Nanobody design against a sugar phosphate isomerase/epimerase

The target is a sugar phosphate isomerase/epimerase protein from Pseudomonadota.

Target sequence: MSPVLVAASAYGADLVRRVGHADLVPMVAAAGAAGLEIRRELFDGPQDLPALRELLAQHKLFSVYSAPFELFGAEGRFDREQIALAMSEAEELGARFLKVSLGHFSAASDLQSLLRFLSHSPIEVLLENDQTPQGGRLEPIVSFLALCTGNGYAFGMTFDMGNWHWQGVDPETAARSLAPHVRYVHCKGVQDHKGKLRAVPLQAQDSHWQEMLAHFPTGILRAIEFPLVGSDLEETTRRHVAMLAAV

Starting nanobody, numbered sequentially along the chain: QVQLVESGGGSVQAGGSLRLSCAASGRTSGISIMAWFRQAPGKERENVAVIDTSNGSTYYAESVKGRFTISRDNAKNTVYLQMNSLKPEDTAVYYCAAVVLTRGPGGYLTASLYWGQGTQVTVSS

Co-folded model of the target and the binder:
């Protein structure tokens, strides 16, 4: 059985902001998830991250910390201050990974400062492909990873199978290209609704997402990142956790 | 396979100019980025200038902005570094580097980083 996380955003931003991540922990654990992805953008007010860490541990859940930050800002500079803040928060939470996006990478970007920062960081940072032109296209990501490897740093990825569609990238091609770097997979379907793309639940009978997971090592960490809807959220969560765990 | 050969290094007095060249040979069609790095004695290798071969956009390290210019001759598969207003702190071995994208069967993409052997630049006061 493969370990499955639930991204907190699966329950909707309004609910999570209102009740907080801590209130989700018992339900997510009872649903058989291995962990919860904590979403920085869904915080409402000050957070007691050490208390959340303790609650997660009591329920045998680990966490991934997702921050809506880019490694490289619009000028191509390493955004050290913002990433250091996220790293400090990830430490307080006891997160297994800190997840961020690439941003406006160029080869003139201060890669050495980034790699020095990462070499002293207690939490592994994963790069996620996002929906933007700067951070969601295959060629810049592959080039960045090659430069890191050439400098002795094996950068890990969060592979989001749905985000590729926003940039017209074939997800199958991306999976084949990036598989050696992938440590964590975000799973969602994507649907064109009135000319706009949106995340939709995966279906058990759809082999496409299952075949995409087959490019990665057996048992790779995976997360539900699609809406979980229904009158019984624990049961809905349990059913989808079981579906993803069986692949 | 890609081979990179630098030339144009040498000694020059402060305030002078040099032009480095890097000739690429082999499977050059996959080159996506070309760059110059330098390494001074006792220091870490640092990126100096970059050119994106697809759109020609360029980037420079802060220490060389306004003084160095990277350019490329696509017909010759050669990248240049024009170094003006040279300072003693520019003394280093300069390396050409290339990121090469290769498409395999089924269209998947890999990237490799290639380095030249380096060329010495010495700026005396």
């Amino acid at each position: 059985m493969s370990p499955v996380l639930v991204a907190a955003s699966a329950y909707g931003a309004d609910l999570v902001r209102r009740v907080g991540h801590a209130d989700l922990v018992p339900m997510v654990a009872a649903a058989g998830a291995a962990g919860l992805e904590i979403r920085r953008e869904l915080f409402d007010g000050p957070q007691d991250l050490p208390a959340l860490r303790e609650l997660l541990a009591q329920h045998k859940l680990f966490s991934v910390y997702s921050a809506p930050f880019e490694l490289f800002g619009a000028e191509g500079r390493f955004d050290r201050e913002q990433i250091a803040l996220a790293m400090s928060e990830a430490e307080e939470l006891g997160a297994r990974f800190l997840k961020v996006s690439l941003g406006h990478f160029s080869a003139a970007s201060d890669l050495q400062s980034l790699l020095r920062f990462l070499s002293h960081s207690p939490i592994e940072v994963l790069l996620e492909n996002d929906q933007t032109p700067q951070g969601g296209r295959l060629e810049p990501i592959v080039s960045f990873l090659a430069l890191c490897t050439g400098n002795g740093y094996a950068f890990g990825m969060t592979f989001d199978m749905g985000n590729w569609h926003w940039q017209g990238v074939d997800p199958e091609t991306a999976a084949r290209s990036l598989a050696p770097h992938v440590r964590y997979v975000h799973c969602k379907g994507v649907q064109d609704h009135k000319g706009k793309l949106r995340a939709v639940p995966l279906q058990a009978q759809d082999s496409h997402w299952q075949e995409m997971l087959a490019h990665f090592p057996t048992g790779i960490l995976r997360a539900i990142e699609f809406p979980l809807v229904g009158s019984d959220l624990e049961e809905t969560t349990r059913r989808h956790v079981a579906m993803l765990a069986a692949v | 396979q890609v081979q990179l050969v630098e030339s144009g290094g040498g000694s020059v007095q402060a305030g002078g100019s040099l032009r480095l060249s890097c000739a690429a040979s082999g499977r050059t069609s996959g080159i996506s980025i070309m760059a110059w790095f330098r390494q001074a004695p006792g220091k870490e290798r640092e990126n100096v200038a970059v050119i994106d071969t697809s759109n020609g956009s360029t980037y420079y390290a802060e220490s060389v902005k306004g003084r160095f210019t990277i350019s490329r001759d696509n017909a010759k598969n050669t990248v240049y570094l024009q170094m003006n207003s040279l300072k003693p702190e520019d003394t280093a071995v300069y390396y050409c580097a290339a990121v090469v994208l290769t498409r395999g069967p089924g269209g998947y993409l890999t990237a490799s980083l290639y380095w030249g052997q380096g060329t010495q630049v010495t700026v005396s006061s």

All structures and binding changes described here are computer predictions, not laboratory measurements.

Step 1. The first parent, the starting nanobody, receives L109→Q/L113→Q in CDR3. L109 lies against target L138, E139 and V142, with a backbone hydrogen bond to S177, while L113 rests on target L147 and G150. The pair is predicted to weaken binding greatly, and the parent stays. The variant has no reliable placement on the target. Putting polar amides on two largely nonpolar patches is a likely cause, though either substitution could be responsible.

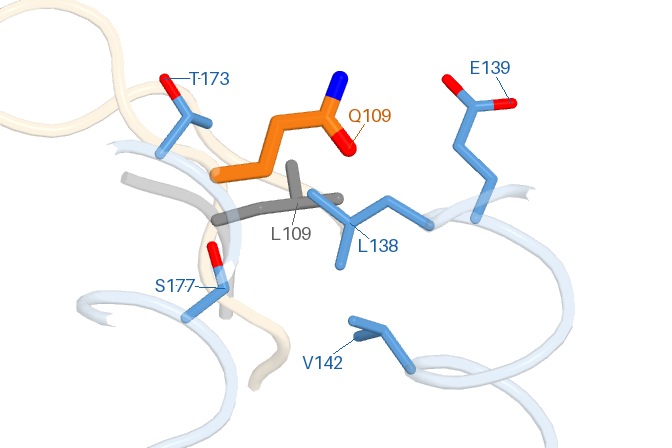
L109→Q beside target L138, E139, V142, T173 and S177, with the old side chain gray, the new one orange and target residues blue. Each close-up shows one of several predicted models, with close polar atoms joined by dashes; only those that persist from model to model count as bonds in the text.

Step 2. S32→M/L109→W changes a CDR1 serine that only grazes target S143, along with the leucine covering L138, E139 and V142. Binding is predicted to weaken, so neither is kept. The modelled complex is too uncertain to give contacts. Tryptophan preserves hydrophobic character but may be too large for the leucine's site, and the methionine may also contribute.

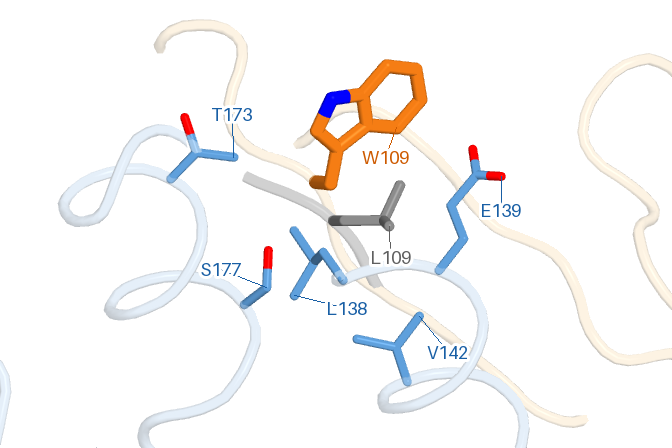
L109→W with target L138, E139, V142, T173 and S177.

Step 3. Y108→T/L113→G shrinks two CDR3 residues: the tyrosine lying against target R176 and the leucine on L147 and G150. This is predicted to weaken binding, and the parent is retained. T108 still meets R176 and adds a hydrogen bond to it, but G113 makes no lasting contact. Binder V99 also loses target S143 and L147, and binder V50 loses A107. The lost nonpolar contact probably outweighs the new hydrogen bond.

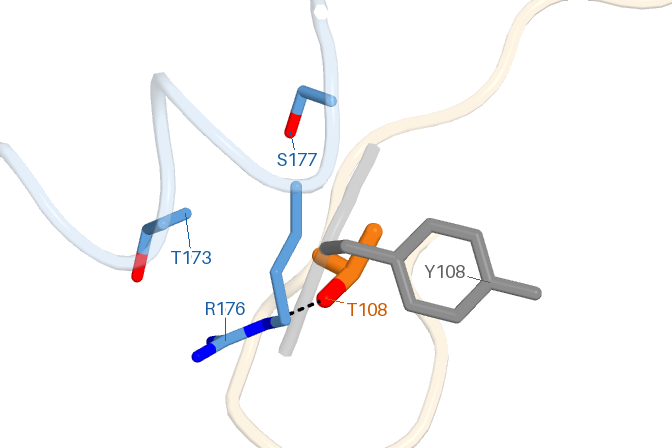
Y108→T near target T173, R176 and S177.

Step 4. In G106→E/Y108→W, the CDR3 glycine sits at the margin of target T173 and R176, and the tyrosine leans on R176. Predicted binding is essentially unchanged, and the pair is not carried forward. W108 lies against R176 much as tyrosine does, suggesting that either ring suits the arginine. E106 remains peripheral and forms no salt bridge, despite the nearby positive charge.

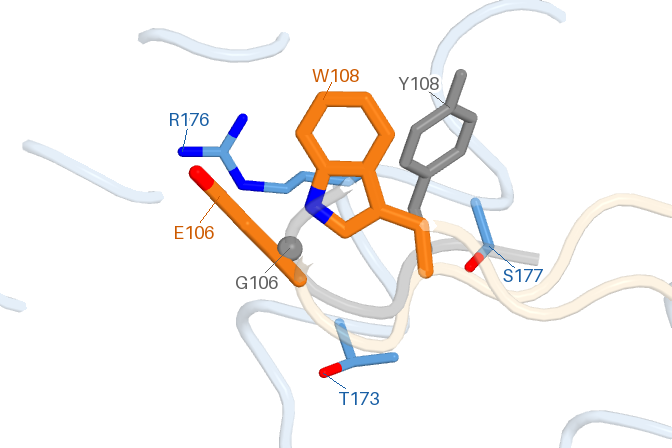
G106→E/Y108→W with target T173, R176 and S177.

Step 5. L101→W/A111→N alters the CDR3 leucine touching target E139 and the alanine touching V142. A large weakening of binding is predicted, and both are dropped. No dependable binding arrangement emerges. Asparagine brings a larger, polar group to a valine surface, and tryptophan may crowd the same helix, but their effects cannot be separated.

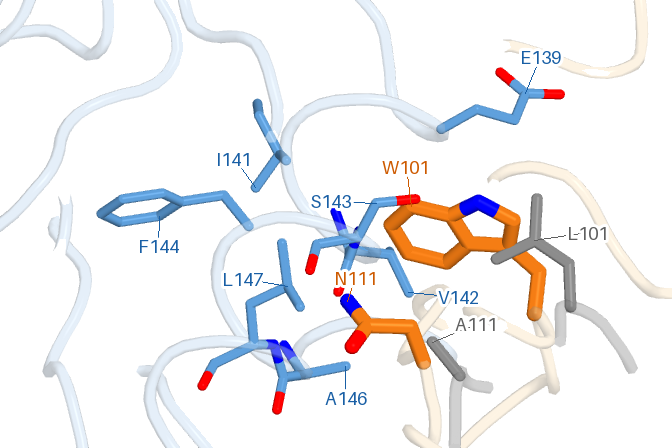
L101→W/A111→N overlaid on the parent's pose, with target E139, V142, S143 and neighbouring residues.

Step 6. L101→F/L109→P replaces the leucine on target E139 and the leucine spanning L138, E139 and V142. The prediction is for about the same binding, so the parent stands. F101 reaches both E139 and V142. P109 contacts L138 and T173 and keeps the backbone hydrogen bond to S177, which is possible through its carbonyl although proline has no NH. Binder Y108 gains target S177, while binder R103 loses its salt bridge to E139. Compact, nonpolar proline seems to fit, perhaps helped by phenylalanine taking over contact with V142.

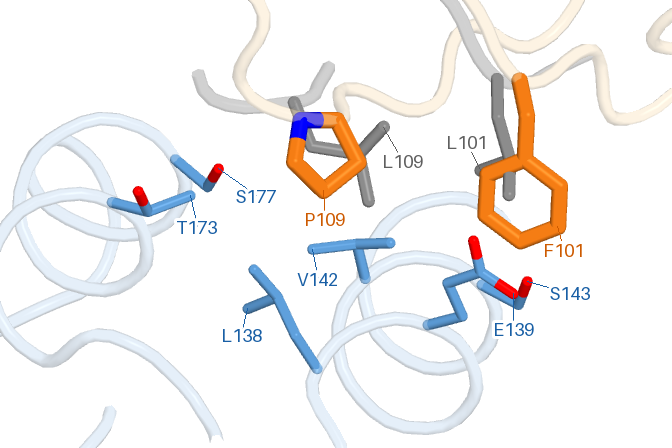
L101→F/L109→P among target L138, E139, V142, S143, T173 and S177.

Step 7. V99→D/L109→F pairs a substitution at the CDR3 valine, which contacts target S143 and L147, with another at the leucine on L138, E139 and V142. These are predicted to weaken binding sharply and are discarded. The nanobody's position becomes uncertain. Burying a carboxylate against L147 would cost it favorable interactions with water, and an aromatic ring may be too bulky at 109.

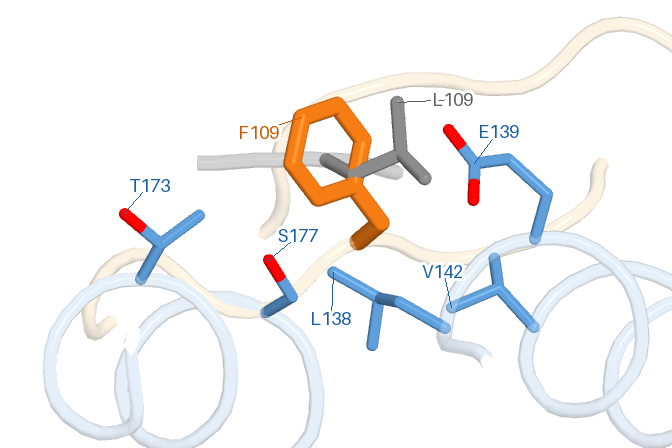
L109→F superimposed on the parent's pose, with target L138, E139, V142, T173 and S177.

Step 8. S32→Y/L113→F puts rings in place of the serine skimming target S143 and the leucine on L147 and G150. Binding is predicted to hold level, and the parent remains. Y32 makes fuller contact with S143, and F113 keeps both of the leucine's partners. Set beside glutamine and glycine, this suggests that position 113 favors a substantial hydrophobic side chain, with some freedom of shape.

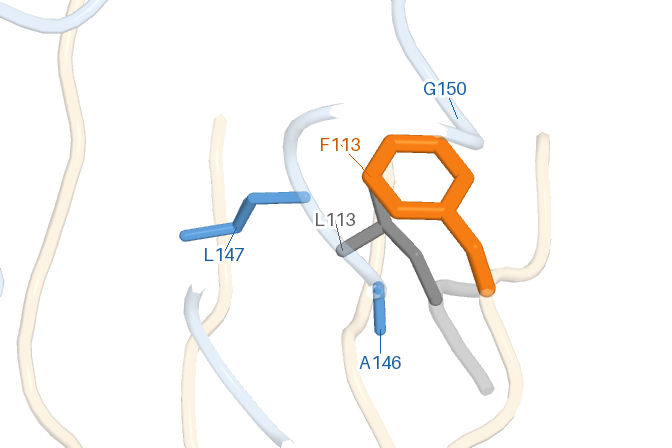
L113→F beside target A146, L147 and G150.

Step 9. L109→N/A111→F changes two binder residues that share target V142, the leucine also touching L138 and E139. The pair is predicted to weaken binding severely and is set aside. Contacts cannot be assigned with confidence. Asparagine is near leucine in size but polar, while phenylalanine needs far more room than alanine, so either could disrupt the fit around V142.

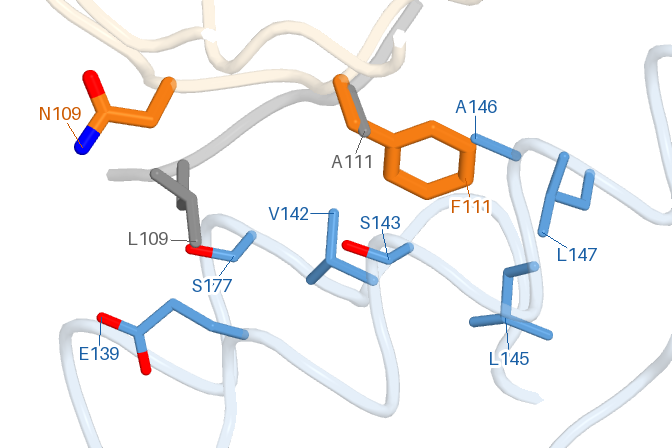
L109→N/A111→F overlaid on the parent's pose, with target E139, V142, A146, S177 and nearby residues.

Step 10. S32→A/R103→Y replaces the serine at the edge of target S143 and the CDR3 arginine that forms a salt bridge with E139. Together they are predicted to strengthen binding, and this variant becomes the parent. A32 still only brushes S143, Y103 hydrogen-bonds to E139, and binder Y108 gains contact with target S177. A neutral donor may serve this glutamate as well as a charged one, although the gain cannot be assigned to either substitution alone.

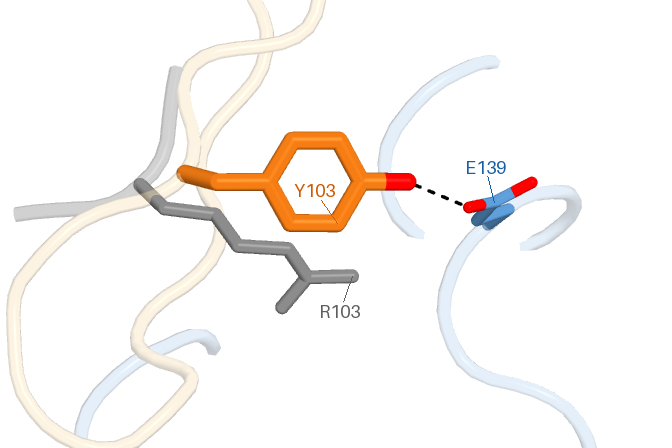
R103→Y with target E139.

Step 11. S54→G/G104→Q involves a CDR2 serine and a CDR3 glycine, neither in steady contact with the target. Predicted binding barely moves, and the step 10 parent is kept. The new residues also make no persistent contact. Binder G107 gains a backbone hydrogen bond to target T173, with no evident net benefit.

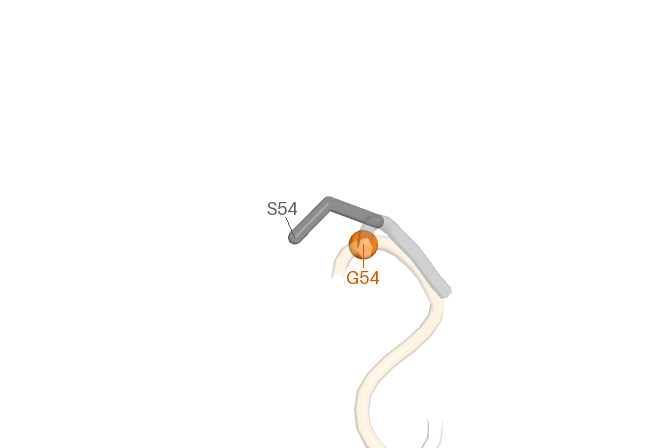
S54→G, with no target residue close enough to be drawn.

Step 12. G30→S/S54→G combines the same CDR2 substitution with one in CDR1, again at positions that do not regularly touch the target. The combination is predicted to strengthen binding, and both substitutions pass into the new parent. Neither new residue engages the target. Elsewhere, binder T110 gains contact with target S177, and binder Y103 loses its hydrogen bond to E139. These contacts do not clearly explain the gain; a change in loop shape or flexibility is one possibility.

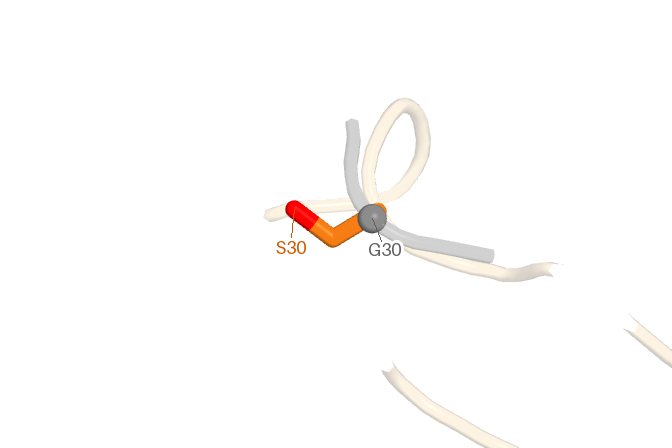
G30→S, with no target residue near enough to show.

Step 13. V50→F/L109→Y enlarges the CDR2 valine touching target A107 and the leucine on L138, E139 and V142. Binding is predicted to weaken greatly, leaving the step 12 parent in place. The model finds no trustworthy arrangement of the complex. Like tryptophan and phenylalanine, tyrosine may overfill the site at 109, though F50 could also crowd the target's A107 loop.

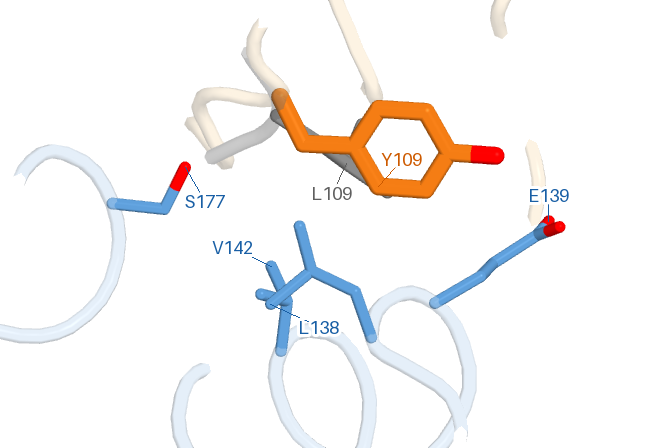
L109→Y with target L138, E139, V142 and S177.

Step 14. S57→T/L113→I changes a CDR2 serine that lightly touches target A107 and A108, and the leucine that in this parent rests on G150. The pair is predicted to strengthen binding and is kept. T57 settles against A108, plausibly through its added methyl group. I113 retains G150, whose lack of a side chain lets a hydrophobic group approach the helix closely. Either small adjustment of shape may account for the gain.

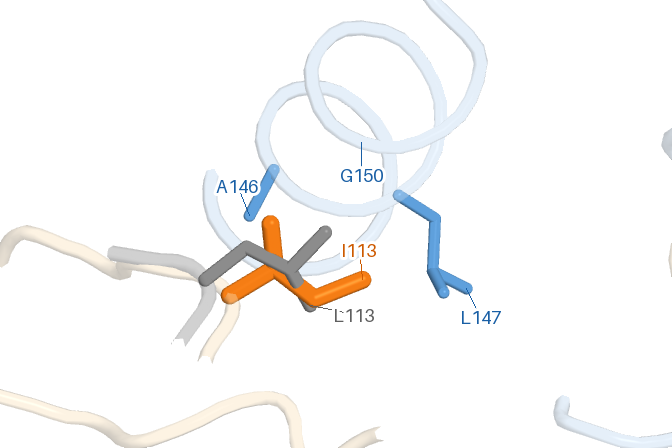
L113→I near target A146, L147 and G150.

The step 14 design is the best overall. It carries G30→S/S32→A/S54→G/S57→T/R103→Y/L113→I and is predicted to bind much more strongly than the start, with a confidently modelled interface.

Final nanobody: QVQLVESGGGSVQAGGSLRLSCAASGRTSSIAIMAWFRQAPGKERENVAVIDTGNGTTYYAESVKGRFTISRDNAKNTVYLQMNSLKPEDTAVYYCAAVVLTYGPGGYLTASIYWGQGTQVTVSS

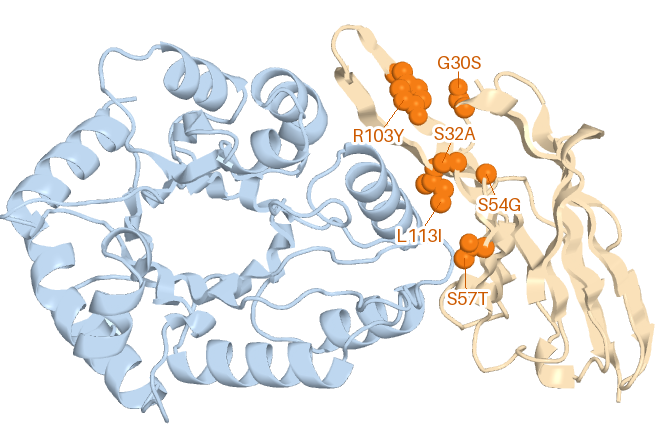
The final complex, with the target pale blue, the binder pale orange and side chains that differ from the start as orange spheres.

The predictions favor a binder whose CDR3 lays mostly nonpolar side chains along the target's helices. Binder L109 covers target L138, E139 and V142 and bonds through its backbone to S177, while binder A111 meets V142, V99 meets L147, L101 meets E139 and I113 meets G150. Beside them, binder Y108 lies on target R176 and S177, T110 touches S177, and the G106 backbone bonds to T173. Framework F37 and W115 add contact with target N151 and G150, respectively. On the target's A107–D110 loop, binder V50 and T57 supply small branched side chains, and Y59 adds a ring and a hydrogen bond to D110.

The favored choices are a compact nonpolar residue at binder position 109, alanine at 111, valine at 99, a sizeable hydrophobic residue at 113 and an aromatic ring at 108. A salt bridge to target E139 appears dispensable. Because every substitution came paired with another, the cautions are inferences: avoid amides or aromatic rings at 109, larger residues at 111 or 50, a negative charge at 99, tryptophan at 101, and glutamine or glycine at 113.